Client: The target is tubulin-specific chaperone A from Dimargaritaceae, possibly just one domain of it.

Target sequence: MSLRDLTIKTNTLKRVLNDEQYYLKEAASQRTHIDKLRADGADEYVIRKQVEVLDETLNMLPDSKKRIAKAVEDLKTLMDTHPTTFKGSQELKKAQDVLGSINYDA

Starting antibody Fv, with VH and VL each numbered sequentially: VH: EVQLVESGAEVKKPGSSVKVSCKASGGTKSDHPVTWVRQAPGQGLEWVGGFNPIYGRLNYAQKFQGRVTITADESTSTAYMELTSLTSEDTAVYYCARDQDFDDYGLGPWGQGTLVTVSS VL: DIQLTQSPSSLSASVGDRVTITCQASQDVIGFLNWYQQKPGKAPNLLIYDAVILETGVPSRFRGSGSGTDFTFTISSLQPEDIATYYCQQDGYYTYTFGQGTRLEIK

Predicted structure:
Amino acid sequence: MSLRDLTIKTNTLKRVLNDEQYYLKEAASQRTHIDKLRADGADEYVIRKQVEVLDETLNMLPDSKKRIAKAVEDLKTLMDTHPTTFKGSQELKKAQDVLGSINYDA
Amino acid sequence: EVQLVESGAEVKKPGSSVKVSCKASGGTKSDHPVTWVRQAPGQGLEWVGGFNPIYGRLNYAQKFQGRVTITADESTSTAYMELTSLTSEDTAVYYCARDQDFDDYGLGPWGQGTLVTVSS
Amino acid sequence: DIQLTQSPSSLSASVGDRVTITCQASQDVIGFLNWYQQKPGKAPNLLIYDAVILETGVPSRFRGSGSGTDFTFTISSLQPEDIATYYCQQDGYYTYTFGQGTRLEIK
């Protein structure tokens, strides 16, 4: 129950959000590569292997979403159970900023 | 407690290759990948490459592309870094370090370092 | 690869002084910057990860701050055992980069 704990949970959330963005960017890149292989008339076996790579990347997303949800829950629980402990701190401001940055309007 | 033990010091001639090993032992059996960092005498730390478990990909610093190969043998908990076409500029201590994880960021623990000396 | 530039490259300070080292990244690394201490003949030792989090067992006189491209490492009251070279390192992408190092000496 310290500013250290608040900082750790805030940074955990930042990390799992970044990890999800990495998987999304990787999937987009793999999709583009597959599209190019198809346009170039590449062998069906080569294309199938690249689709398998894409599928592996996409299979990381459900777990990534669960980890984000848990990180959000853990951070909010710490803040909710200590409503005045962190008041006025930069650590609380950063936690609120990261929570506020989560949205679906991509 | 996981410990990383590297292979012994090596003296190599220019144009040859070196393969450094890094064995994980102790504590809970670790199949966690390592990363490789080198340090030339009197110089700073320089990342060579490694398999980053977060991104699931083997990556090399641009400087070493084409000359370095990193592999692992899970059955022996041993990782290897092979550097080819050696020059005197490759003289350095080569460290392995436990790579970051989803819940454990930063590099460590580190091996003791393997001195590779490249001279005629 | 992302470039990390530390400032200064070396410094001398007295016991009890506040010491500040900066690290500037060529691209946004968010907060994924670590700080290491290395004493001669030894492997580096992690002090701070994610810009601001002290590793377990690291004295509280060490602090980190910053985000994005500009990061700061501070020793609030320099001790004799803090003689070392300090490195920043980014780990937010699939390649890692170290700063060139800052050599810290007493007096």

All structures and effects here come from computer prediction, with no laboratory measurement behind them.

What happens in the first round, with VH Y55F and VL F32I?

Consultant: The pair is predicted to impair binding. VH Y55 in CDR-H2 only grazes target N18 and D19, whereas VL F32 in CDR-L1 rests against target K14, R15 and N18. Isoleucine may cover those long side chains less well than a flat ring, but the variant cannot be placed reliably enough to tell.

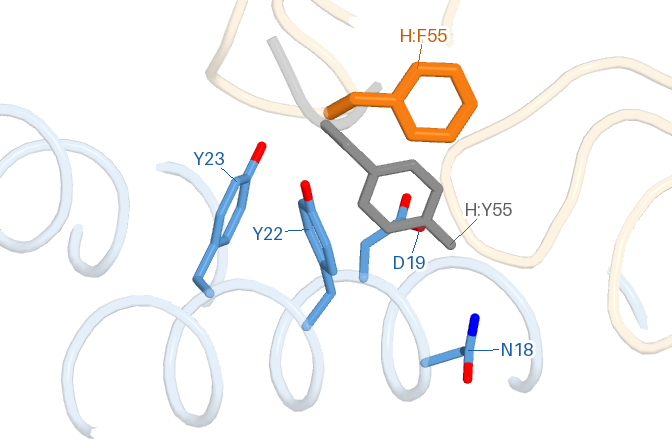
VH Y55F near target N18, D19, Y22 and Y23, with the old side chain gray, the new one orange and target residues blue. Here and below, any dashes link polar atoms that lie close in one sampled model; only those that persist from model to model count as bonds in the text.

Client: What about VH F102I and VL G31L?

Consultant: They too are predicted to impair binding. VH F102 in CDR-H3 lies against target R67, while VL G31 makes no consistent contact. The variant's placement is again uncertain, so the cause stays open.

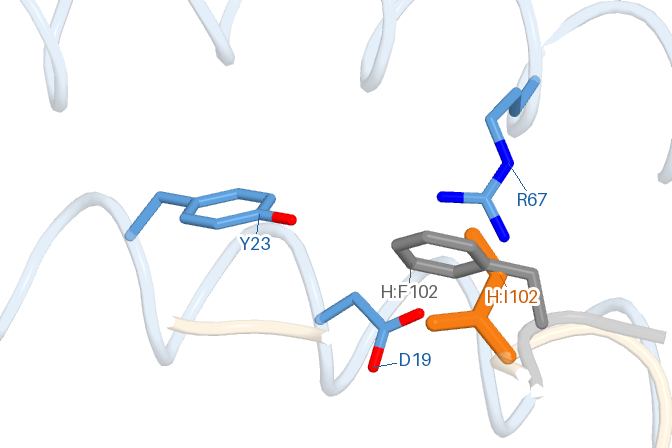
VH F102I, overlaid on the earlier pose, with target D19, Y23 and R67.

Client: And VL I53L/G92S?

Consultant: This is predicted to improve binding and becomes the baseline. In CDR-L2, leucine shifts VL 53's packing from target T7 and I8 to R4 and T7. VL S92 keeps glycine's backbone hydrogen bond to target N18, and VH D103 gains a hydrogen bond to target T12. Either substitution could be responsible.

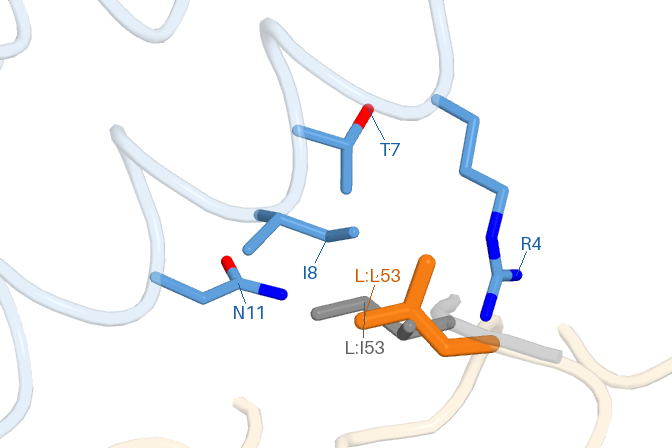
VL I53L beside target R4, T7, I8 and N11.

Client: How do VH D103E and VL V52E fare?

Consultant: Binding is predicted to improve, so both carry forward. VH E103 trades aspartate's hydrogen bond to target T12 for packing there and a salt bridge to target K9. Its extra reach plausibly helps, despite the like-charged target D74 nearby. VL 52 skims target T7 before and after, now brushing K94 too, and its share is unknown.

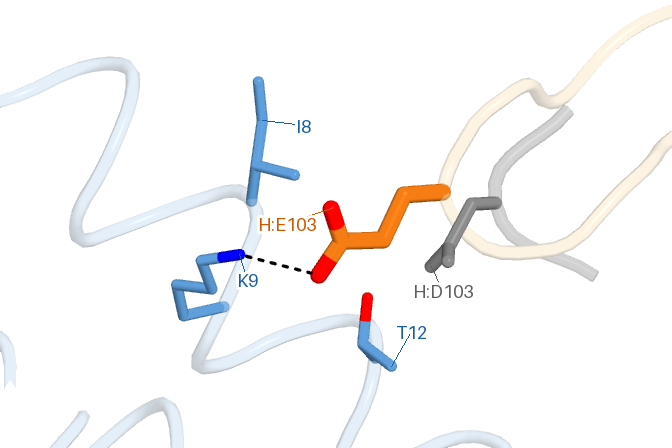
VH D103E with target I8, K9 and T12.

Client: What follows from VH I54K and VL D50N?

Consultant: Together they are predicted to impair binding. VH I54 packs against target R67 with a backbone hydrogen bond, but lysine lies against target R15, positive beside positive. VL N50 gives up aspartate's salt bridge to that R15 and its hydrogen bond to target N11. VH Q100 also loses its bond to target R15. Upsetting the charges around this arginine is a likely cause.

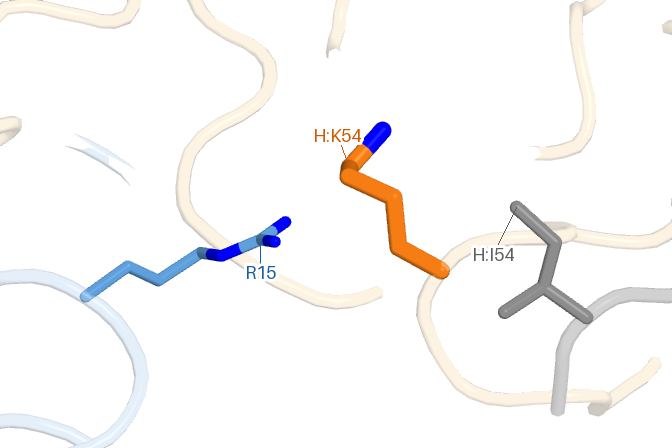
VH I54K near target R15, with the old binder overlaid on the new pose.

Client: Suppose we take VL F32D/Y93R/Y94N.

Consultant: That is predicted to impair binding severely. VL D32 retains only a faint touch on target N18, and both CDR-L3 replacements leave target Y22, where the tyrosines pack. The binder shifts, breaking VH R57's salt bridge to target E26 and VL L54's backbone bond to target R4. Removing three rings at once may strip away too much packing.

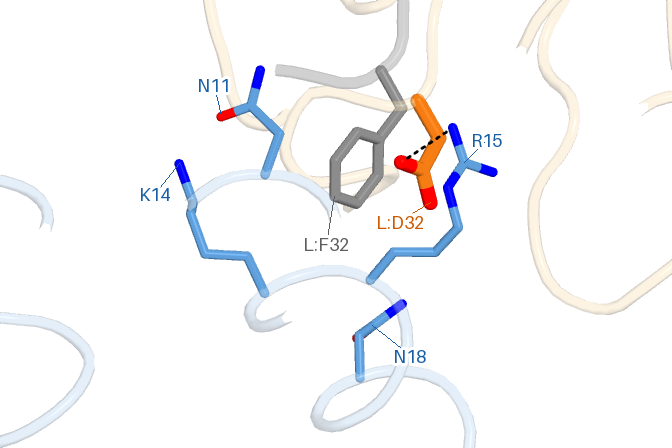
VL F32D with target N11, K14, R15 and N18.

Client: Next, VH I54Y and VL D50Y?

Consultant: They are predicted to impair binding. VH Y54 largely loses isoleucine's hold on target R67. VL Y50 packs against target N11 and bonds to its backbone, but a neutral ring cannot replace the salt bridge to target R15. A new bridge from VL E52 to target K94 apparently fails to compensate.

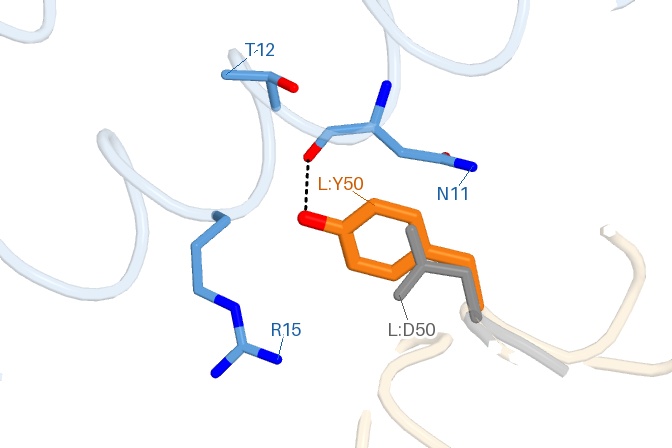
VL D50Y beside target N11, T12 and R15.

Client: What of VH Y55F/E103Q with VL L54Y?

Consultant: Here the substitutions are predicted to impair binding. The pose moves: VH 55 goes from skimming target D19, Y23, M60 and R67 to packing against Y22, which VL Y93 leaves. Neutral VH Q103 loses target K9 and T12. VL Y54 keeps the backbone bond to target R4 and adds packing. No single cause stands out.

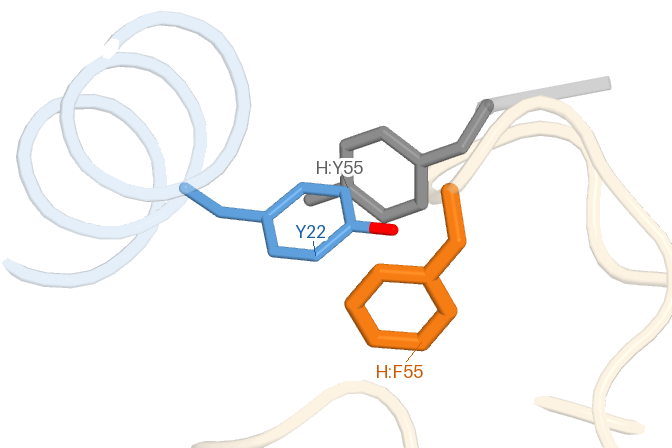
VH Y55F near target Y22, with the old binder overlaid on the new pose.

Client: And VH Q100Y/F102D/E103N, all in CDR-H3?

Consultant: Predicted binding is essentially unchanged, and the baseline stays. VH 100 loses its hydrogen bond to target R15, VH 102 most of its packing against target T12, and VH 103 its contacts with target K9 and T12. Those losses don't explain the result, though relief from repulsion by target D74 might offset some.

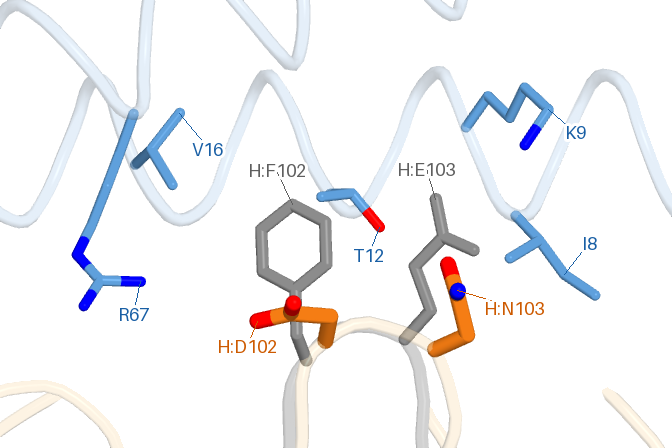
VH F102D/E103N with target I8, K9, T12, V16 and R67.

Client: Where do VH R57H and VL Y94V lead?

Consultant: They are predicted to impair binding, though with some doubt. Histidine, shorter and mostly neutral, loses arginine's salt bridge to target E26 and only brushes target Y23 and E56. VL V94 still packs against target Y22, and VH Y55 gains packing with target M60, so the missing bridge is the likelier cost.

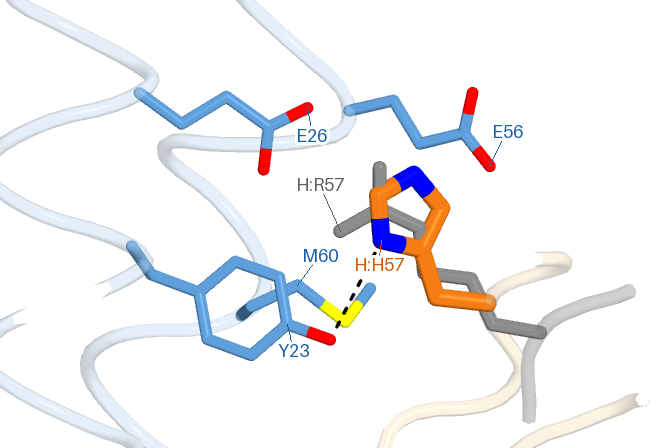
VH R57H with target Y23, E26, E56 and M60.

Client: How about VL Y49F/Y93N/Y94N?

Consultant: The trio is predicted to improve binding and forms the new baseline. Without its hydroxyl, framework residue VL 49 swaps a hydrogen bond to target R4 for packing against the nonpolar target I8. Both asparagines still contact target Y22, so rings seem unnecessary there. VH Y55 settles against target S64 and R67, and VL D50 against target N11. The credit cannot be divided.

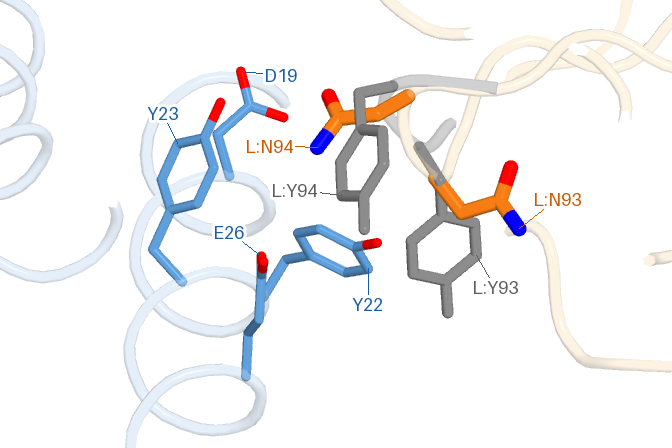
VL Y93N/Y94N with target D19, Y22, Y23 and E26.

Client: What does VL N34Y/F49Y do?

Consultant: It is predicted to impair binding sharply. VL 34 goes from grazing target R15 to hydrogen bonding with it, and VL Y49 returns from target I8 to R4. Yet VH I54 and Y55 leave target R67 for R15 and Y22 respectively, and VH Y55 also loses target S64. The displaced CDR-H2 may outweigh both new bonds.

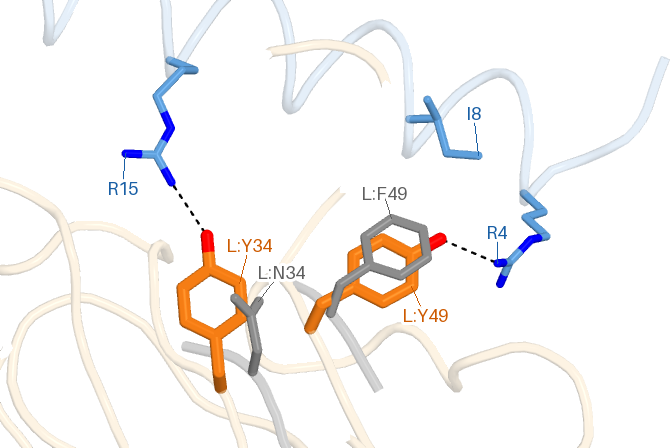
VL N34Y/F49Y with target R4, I8 and R15.

Client: And VH K29L with VL I30N/T95P?

Consultant: This combination is predicted to impair binding greatly. VL N30 only skims target K14 and N18, whereas isoleucine packs against N18. The other two positions have no stable contact before or after, though proline could reshape CDR-L3. VH I54 and Y55 again lose target R67, and VH Y55 loses target S64, suggesting an indirect effect.

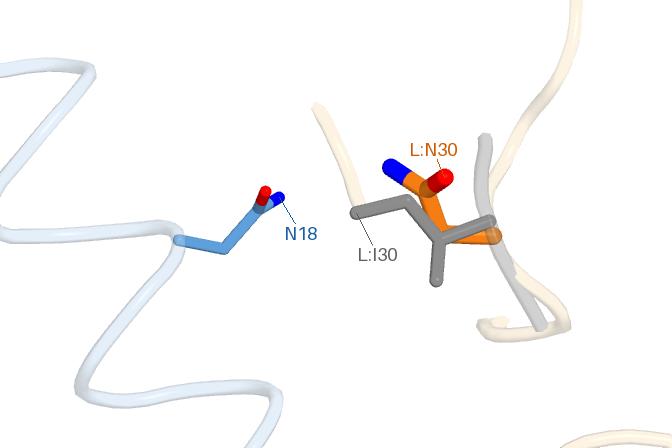
VL I30N beside target N18.

Client: What about VH P53S/L107M with VL F49Y?

Consultant: Binding is predicted to be impaired. VH S53 makes a faint new touch on target R67, and VH 107 still lacks a lasting contact. VL Y49 again exchanges target I8 for R4, where VL L53 also gains packing. VH Y55 loses target R67 and VH E103 loses target T12. The pattern fits a preference for phenylalanine at VL 49 without isolating it.

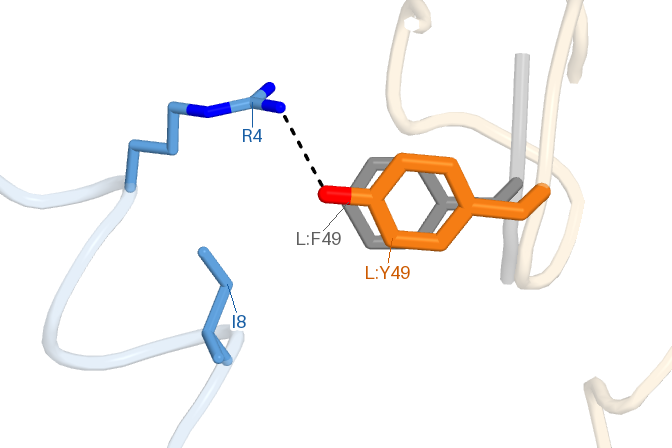
VL F49Y with target R4 and I8.

Client: And VL I30N/N94Y?

Consultant: These are predicted to impair binding. VL N30 replaces packing against target N18 with a hydrogen bond, while VL 94 contacts target Y22 either way. VH Y55 loses packing with target D19 and R67, and VH R57 with target Y23, so a loosened CDR-H2 may again be the cost.

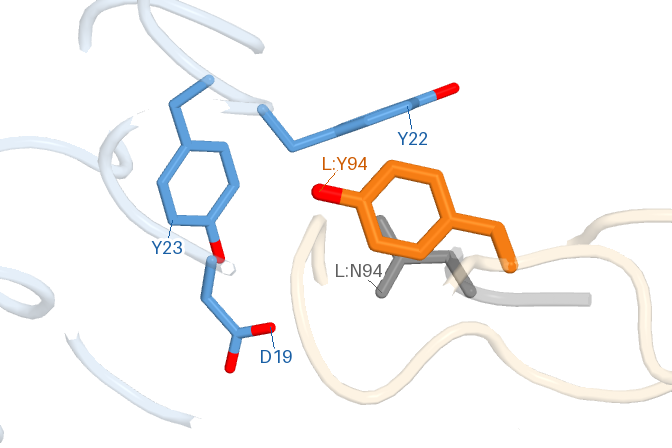
VL N94Y with target D19, Y22 and Y23.

Client: Which design comes out best?

Consultant: The baseline from round eleven, carrying VH D103E and VL Y49F/V52E/I53L/G92S/Y93N/Y94N. It is predicted to improve binding greatly over the start, with moderate confidence in the modelled interface.

Its sequence: VH: EVQLVESGAEVKKPGSSVKVSCKASGGTKSDHPVTWVRQAPGQGLEWVGGFNPIYGRLNYAQKFQGRVTITADESTSTAYMELTSLTSEDTAVYYCARDQDFEDYGLGPWGQGTLVTVSS VL: DIQLTQSPSSLSASVGDRVTITCQASQDVIGFLNWYQQKPGKAPNLLIFDAELLETGVPSRFRGSGSGTDFTFTISSLQPEDIATYYCQQDSNNTYTFGQGTRLEIK

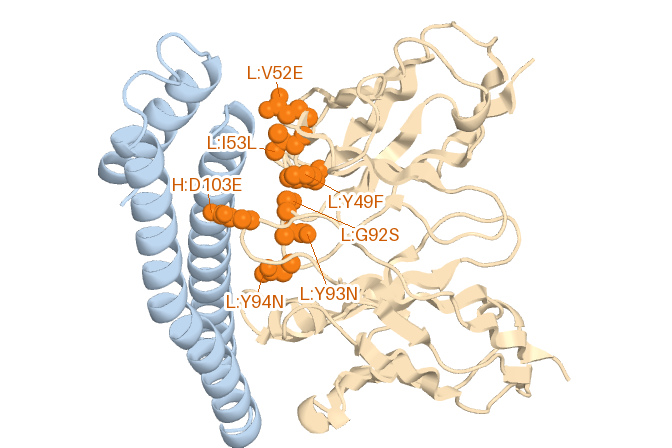
The whole final complex, target pale blue and binder pale orange, with side chains that differ from the start as orange spheres.

Client: So what does this target want from a binder?

Consultant: On this helical surface, the predictions favor acidic VL D50 and D91 at target R15, with aromatic VL F32 and VH Y105 packed against it, and nonpolar VL I30 against target N18. They favor hydrophobic VL F49 and L53 at target I8 and T7. In CDR-H2 they favor VH I54 against target R67, VH Y55 spanning target D19, Y23, M60, S64 and R67, and positive VH R57 reaching target E26.

Asparagines at VL 93 and 94 suffice for target Y22. VH E103 suits target K9, although that part of CDR-H3 seems tolerant.

The predictions disfavor positive charge near target R15, neutralizing VL 50, removing the ring at VL 32, and changes that pull CDR-H2 off target R67. Since substitutions always come in groups, each single-position preference remains an inference.